# Exploring mutations in a minibinder against a NeuD family sugar O-acyltransferase

The target is a sugar O-acyltransferase of the sialic acid O-acetyltransferase NeuD family, from Betaproteobacteria.

Target sequence: MKRLLIIGTGGHGRSIAEAVLLRDDYLLAGFLDDAAESEQRLWEWPVWGKTSLLSACRDRVDAVFVAIGNNALREALHERVQEQGLALATVLHPTATISPRAAVGQGCAVMAGAVVGTGAQLGEGVIVNCGAVVDHDCTVEPFGHLGVNAGMAGSSVLGRCAWMPAGSTLAYGVKVSAGRVLRAGEVVDA

Starting minibinder, 88 residues: MSERARAILEELKAELRAQLDAAIKATGDDDELFRKMAWAIFEGIARKARQRGLSPEDEREVVAELKLEYPLHAQLLLKERRKRLRAQ

Computed backbone of the complex, before any changes:
């Protein structure tokens, strides 16, 4: 069973760790966090230190998950992980419903109650948060982020590093440009 | 790490695993009780490491290795128990 290191100990990091503990594909080895203090731990796991220790962890883990909600920071950390030759894990909550015909890139999170429909494509580092829906034939470009209960109607596109906060929705075929940040609950219908 | 520190680490890893193996059997299907016992076991093993008269650097390295070992073994035991109980 592969050993997993999680970067980030905030709410998203704890949620990812719980999903890992509920599955049988990884053993959680520990955490890195740039806000770490000496002797810090999260539950029974040590927070080993800051992300500067990533190279020192190479021989002790098989994969890394970057549990950082900020899209640009998550992307930068993905690059650092890959520079160390470490794999980027995808974490799928056991209650997520993911079509066998969906494509899911490396380093993605698909959280509790999320739905990823037939023909959907998730790029590297995508977050589909709790209860969010990526409907049929949608594209979420790398580091795109769907917040809690966000919804993409069929054939819509969420651009690279774009962010749909809680409860926001895209109508059928809507394309959201790279880097755009919606408002919570916003409906984009054109 | 000194040769003595490596020998102590191997001794303490074996003891840690043995105590965790006994704890998973003793806790039935109670994951929370196992986690509490596992933490107490790790703390006891770490305390033994600090009492072995190692240099400060060697002591830190031994304790660091035990910190990595403990959560991996404990999780493996919990996942294996969960699979076994589902098969019943």
């Amino acid at each position: 069973m592969k050993r997993l290191l999680i970067i980030g100990t905030g709410g998203h990091g704890r949620s990812i760790a719980e999903a890992v503990l509920l599955r049988d594909d990884y053993l959680l080895a520990g955490f890195l966090d740039d806000a770490a203090e000496s002797e810090q731990r999260l539950w029974e796991w040590p927070v080993w230190g800051k992300t500067s220790l990533l190279s020192a962890c190479r021989d002790r883990v098989d994969a890394v998950f970057v549990a950082i909600g900020n899209n640009a920071l998550r992307e930068a950390l993905h690059e650092r992980v890959q520079e160390q030759g470490l794999a980027l894990a995808t974490v799928l909550h056991p209650t997520a419903t993911i079509s066998p015909r969906a494509a899911v890139g490396q380093g993605c999170a698909v959280m509790a109650g999320a739905v990823v429909g037939t023909g959907a494509q998730l790029g590297e580092g995508v977050i589909v948060n709790c209860g969010a829906v990526v409907d049929h034939d949608c594209t979420v470009e790398p580091f795109g982020h769907l917040g809690v209960n966000a919804g993409m109607a069929g054939s819509s596109v969420l651009g690279r590093c774009a962010w749909m906060p809680a409860g926001s929705t895209l109508a059928y075929g809507v394309k959201v440009s790279a880097g755009r940040v919606l408002r919570a609950g916003e409906v984009v219908d054109a | 790490m000194s040769e003595r520190a490596r020998a102590i680490l191997e001794e303490l890893k074996a003891e840690l695993r043995a105590q965790l193996d006994a704890a998973i059997k003793a806790t039935g299907d109670d994951d929370e009780l196992f986690r509490k016992m596992a933490w107490a076991i790790f703390e006891g093993i770490a305390r033994k490491a600090r009492q072995r008269g190692l240099s400060p650097e060697d002591e830190r390295e031994v304790v660091a290795e035990l910190k990595l070992e403990y959560p991996l073994h404990a999780q493996l035991l919990l996942k294996e128990r969960r699979k076994r109980l589902r098969a019943q």

The site consists largely of loops. Target residues L27, L28, A29 and W45 form a nonpolar patch, accompanied by the charged R3, D24, R41, E44 and R60. The binder meets this surface mainly through helix 3, with some help from helix 2.

All structures and binding outcomes here are computed predictions, with no affinity measurements behind them. Each design is made from and compared with the parent sequence, meaning the best design up to that point. Mutations always refer to the binder.

## 1. I24M

I24, in helix 1, has no lasting contact with the target. With methionine in its place, the design ranks about the same, and the parent sequence stays. M24 is also out of contact, which probably explains the indifference. A salt bridge appears between binder R82 and target D24, without evident benefit.

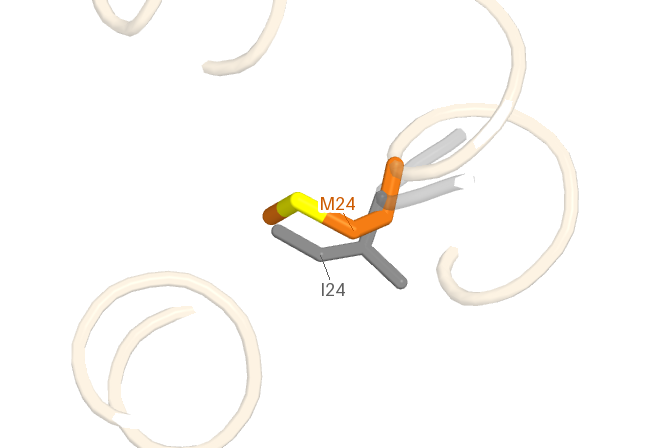
I24M, with no target residue near enough to draw; close-ups show the old side chain in gray, the new one in orange and target residues in blue. Dashes in these pictures mark polar contacts in a single prediction; the text goes by what most predictions agree on, which may be fewer bonds.

## 2. K67F

K67, in helix 3, forms a salt bridge with target E39 and rests against P46. Phenylalanine is predicted to strengthen binding, so K67F joins the parent sequence. The ring lies against target R41, E44, W45 and P46. A better local fit may outweigh the loss of the lysine's salt bridge and of the one between binder R35 and target E44.

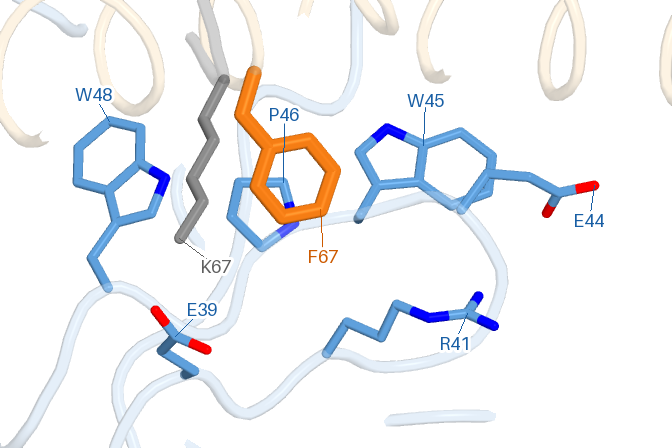
K67F among target E39, R41, E44, W45, P46 and W48.

## 3. R86Y

Near the end of helix 3, R86 pairs with target D24. Predicted affinity falls with tyrosine, and the mutation is dropped. Y86 finds no stable partner, plausibly because a neutral ring cannot replace arginine's attraction to a carboxylate. Contacts also shift elsewhere, with binder F67 leaving target R41 and W45.

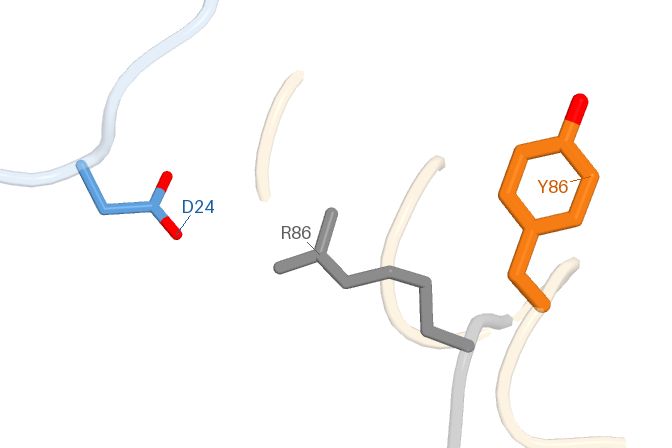
R86Y beside target D24.

## 4. L76M

L76, in helix 3, only grazes target L27. Methionine leaves predicted binding essentially unchanged and is not kept. M76 brushes L27 just as lightly, suggesting that either nonpolar side chain serves at this marginal contact.

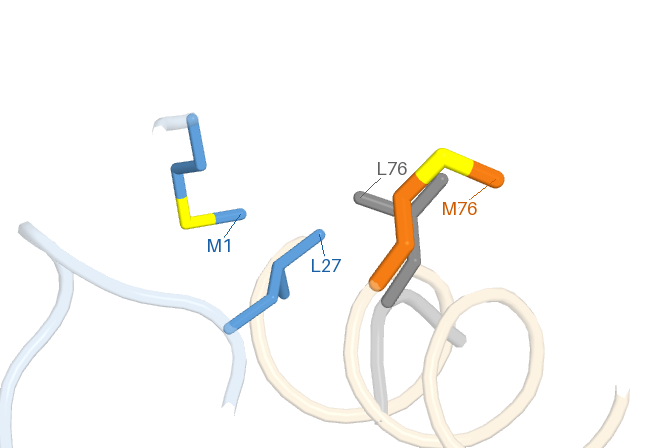
L76M near target M1 and L27.

## 5. W39Y/L72Y

W39, in helix 2, leans on target R41, while L72, in helix 3, nestles against target R3, L27 and A29. The pair ranks far lower and is discarded. The binder can no longer be placed reliably, so there are no new contacts to read. Tyrosine may be too bulky for the leucine's space, but the two effects cannot be separated.

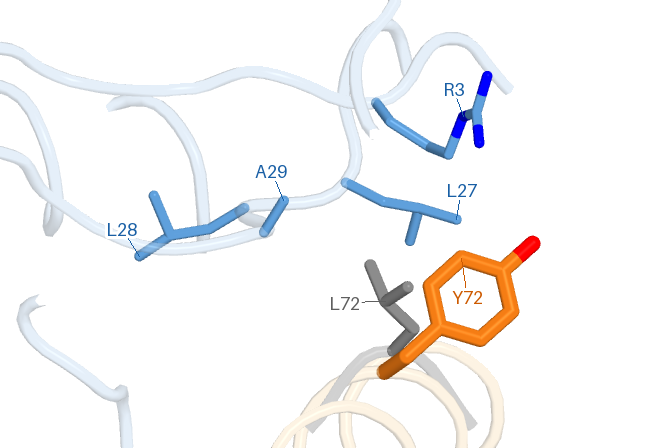
L72Y with target R3, L27, L28 and A29.

## 6. R35H

In the parent sequence, R35 of helix 2 makes only glancing contact with target E44. Histidine is disfavored by the calculation, and arginine stays. H35 settles against target E44 and W45, while binder F67 loses W45 and binder Y70 trades packing against E44 for a hydrogen bond to its backbone. These mixed changes offer no clear explanation: a mutated residue can gain contacts while the design ranks worse.

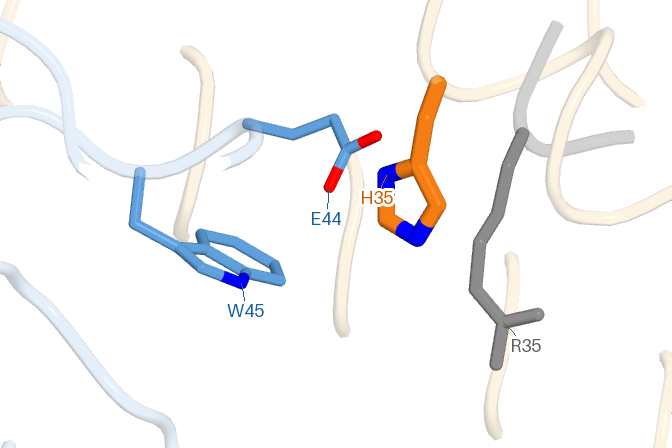
R35H beside target E44 and W45.

## 7. F67I

Binder F67 touches target R41, E44, W45 and P46. Isoleucine ranks about level with it, so the parent sequence keeps phenylalanine. I67 retains only the P46 contact. This suggests that the ring's wider reach is dispensable, and that the gain in design 2 may owe more to replacing a poorly suited lysine.

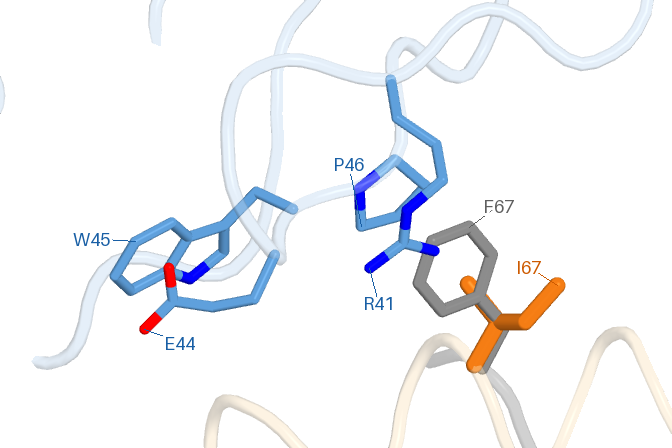
F67I with target R41, E44, W45 and P46.

## 8. L72F/Q75R

L72 sits against target R3, L27 and A29. One turn along helix 3, Q75 touches target L21, L27, L28 and W45 and hydrogen bonds to the L28 backbone. Replacing both is predicted to weaken binding greatly, and neither mutation is kept. No trustworthy binding arrangement emerges. A larger ring could crowd the patch, and arginine would bring a charge into nonpolar surroundings; either might be responsible.

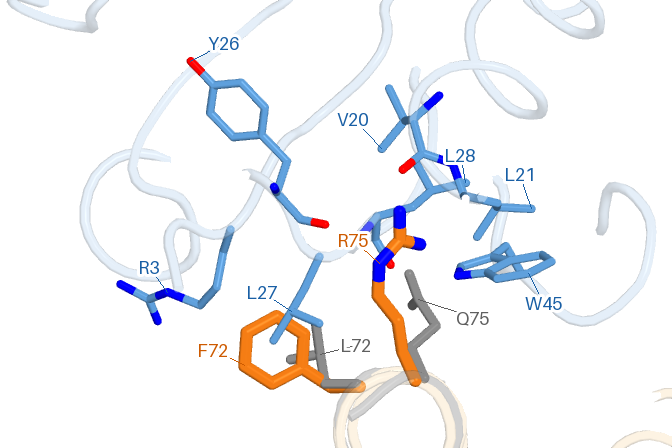
L72F/Q75R overlaid on the parent's pose, with target R3, V20, L21, Y26, L27, L28 and W45.

## 9. P71V

P71 lies within helix 3, against target W45. Predicted affinity rises sharply with valine, and P71V is carried forward. V71 keeps W45 and adds target A29, which binder L68 now also reaches. Proline lacks the backbone NH needed for helical hydrogen bonding, so valine may both regularize the helix and fit the patch better. The gain comes even though binder Y70, Q75 and R86 loosen or lose their contacts with target E44, L21 and D24, respectively.

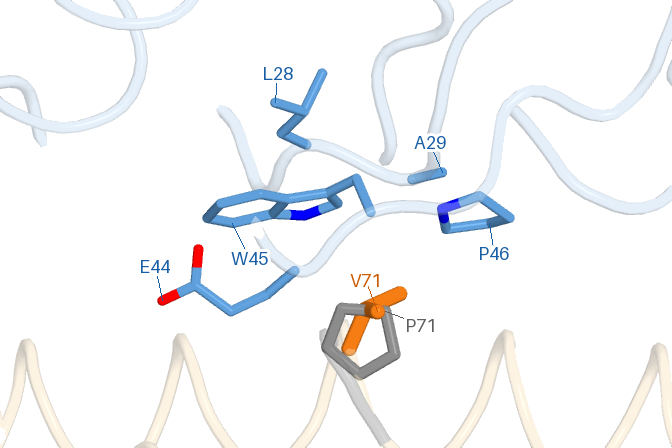
P71V among target L28, A29, E44, W45 and P46.

## 10. Y70R/Q75W

Y70, in helix 3, now just skims target E44, while Q75 contacts target L27, L28 and W45 and bonds to the L28 backbone. The calculation strongly disfavors this design, and the parent sequence stands. The modelled complex is too uncertain to interpret. Tryptophan may overfill the glutamine's space and forfeit its hydrogen bond, though Y70R could also contribute.

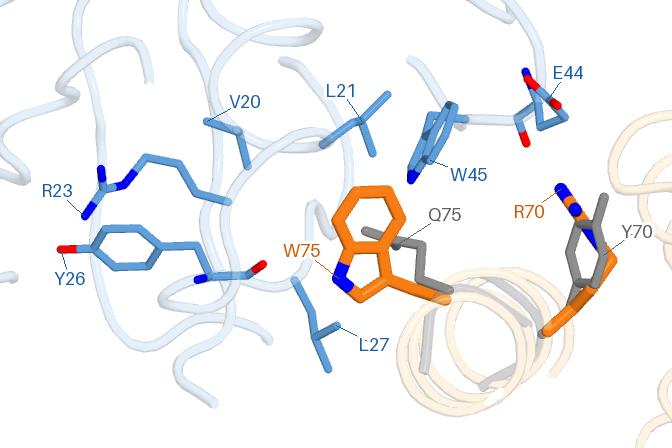
Y70R/Q75W overlaid on the parent's pose, with target V20, L21, R23, Y26, L27, E44 and W45.

## 11. W39K/F67R

Binder W39 and F67 both rest on target R41, and F67 also touches P46. The design ranks higher and becomes the parent sequence. K39 and R67 each form a salt bridge with target E44, and R67 also hydrogen bonds to its backbone. Binder Y70 and V71 close in on E44 too, and Q75 regains target L21, while V71 leaves A29.

R67 still lies against target R41, placing like charges together. Pairing with E44 probably outweighs that repulsion, although neither mutation can be credited alone.

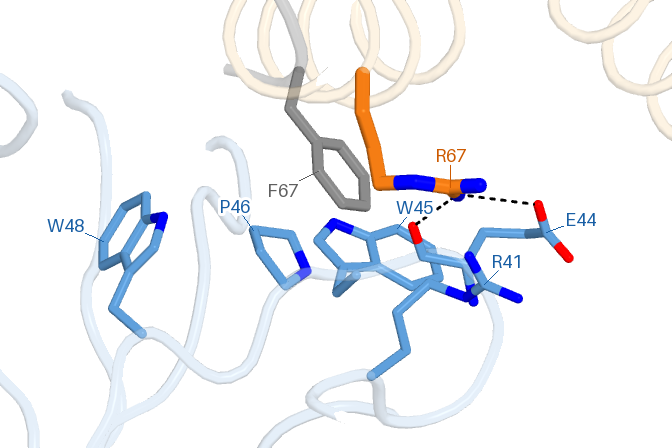
F67R with target R41, E44, W45, P46 and W48.

## 12. L72Y/Q75R

Binder L72 still meets target R3, L27 and A29, and Q75 holds the L28 backbone amid target L21, L27 and W45. Predicted affinity falls steeply, so both mutations are rejected. Again, no dependable pose is found. Each substitution has now fared badly with two different partners, which suggests little room at these positions, though neither is tested singly.

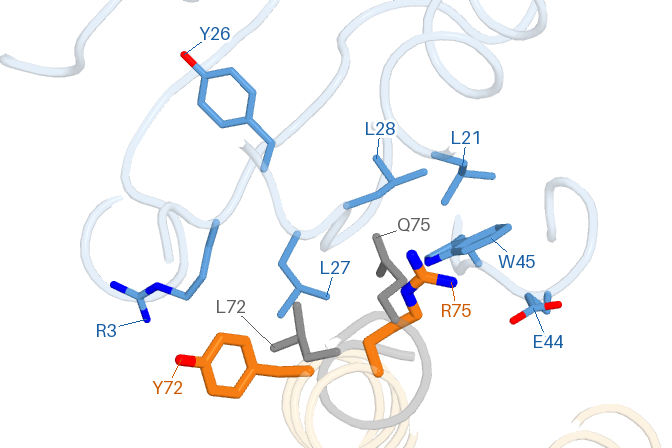
L72Y/Q75R with target R3, L21, Y26, L27, L28, E44 and W45.

## 13. M37Q/L68Y

M37, in helix 2, makes no consistent target contact, whereas L68, in helix 3, touches target A29, W48 and R60. The calculation favors the pair, and both enter the parent sequence. Y68 gives up A29, stays against W48 and R60, and adds hydrogen bonds to target R3 and the R60 backbone. A ring with a polar tip seems well suited to this mixed surface. Q37 remains out of contact, making L68Y the likelier contributor, but its effect is not isolated.

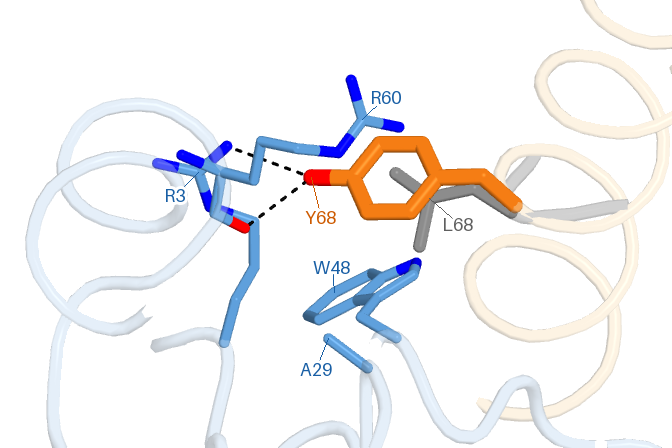
L68Y among target R3, A29, W48 and R60.

## 14. D21E/K39S

Binder D21, in helix 1, has no regular target partner, while K39 forms a salt bridge with target E44. The ranking hardly moves, and the parent sequence is retained. E21 stays off the interface, S39 hydrogen bonds to E44, and binder E43 now lies near that like-charged residue. A neutral hydrogen bond donor may therefore suffice at position 39, perhaps because R67 still supplies a positive charge.

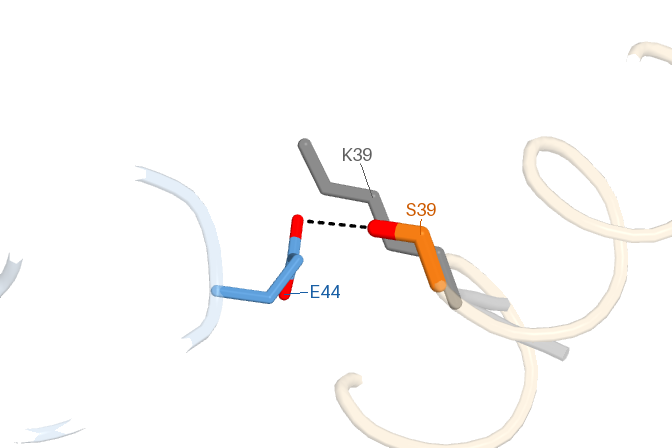
K39S beside target E44.

## 15. E65K/Y68N

E65, in helix 3, forms a salt bridge with target R60, and Y68 engages target R3, W48 and R60. This design ranks worse and is set aside. K65 has no steady partner, and N68 makes only a hydrogen bond to W48. Reversing the charge removes an attraction to R60, and shrinking the tyrosine sacrifices packing; either or both could explain the decline.

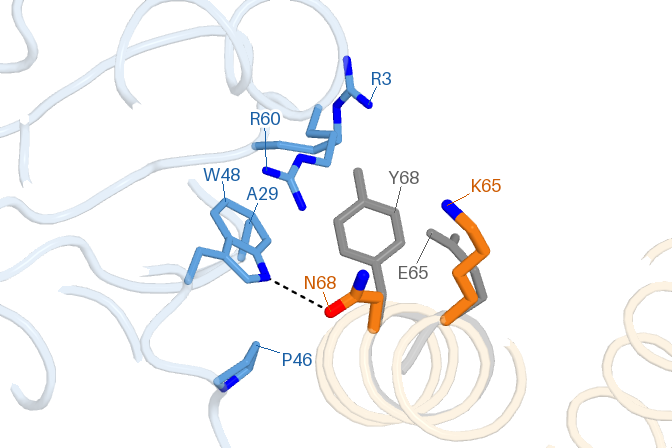
E65K/Y68N with target R3, A29, P46, W48 and R60.

## What the predictions favor

The best design overall is design 13, which ranks far better than the start and differs from it by M37Q/W39K/K67R/L68Y/P71V. Its interface is predicted with confidence.

Final sequence: MSERARAILEELKAELRAQLDAAIKATGDDDELFRKQAKAIFEGIARKARQRGLSPEDEREVVAELRYEYVLHAQLLLKERRKRLRAQ

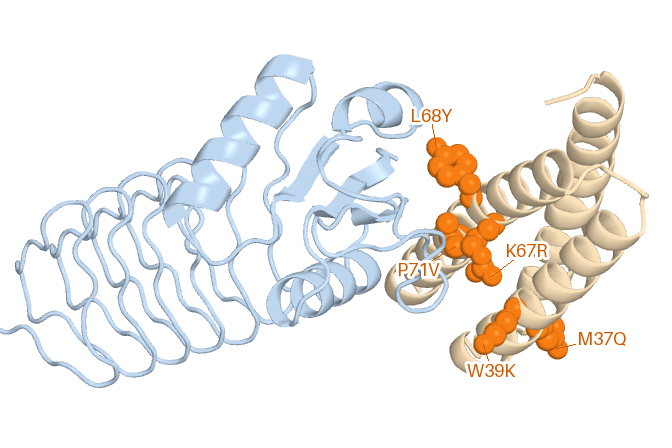
The final complex, with the target pale blue, the binder pale orange and side chains that differ from the start as orange spheres.

Helix 3 carries most of the interface. At its center, the predictions favor compact nonpolar side chains: valine rather than proline at 71 against target W45, the largest single gain, and leucine at 72 against target L27 and A29. Glutamine at 75 adds a neutral hydrogen bond to the target backbone. Binder K79 also bonds to the backbone around target V20 to Y26, though it is never varied.

Around this center, the favored designs match the target's polar groups. Binder E65 and Y68 face target R60, with the tyrosine also reaching R3 and W48, and binder R86 pairs with target D24. Target E44 is met by arginine at 67 together with lysine or serine at 39.

The predictions argue against histidine at 35, tyrosine at 86, and giving up E65 and Y68 together. Above all, they disfavor every tested pair that puts an aromatic ring at 72, or arginine or tryptophan at 75.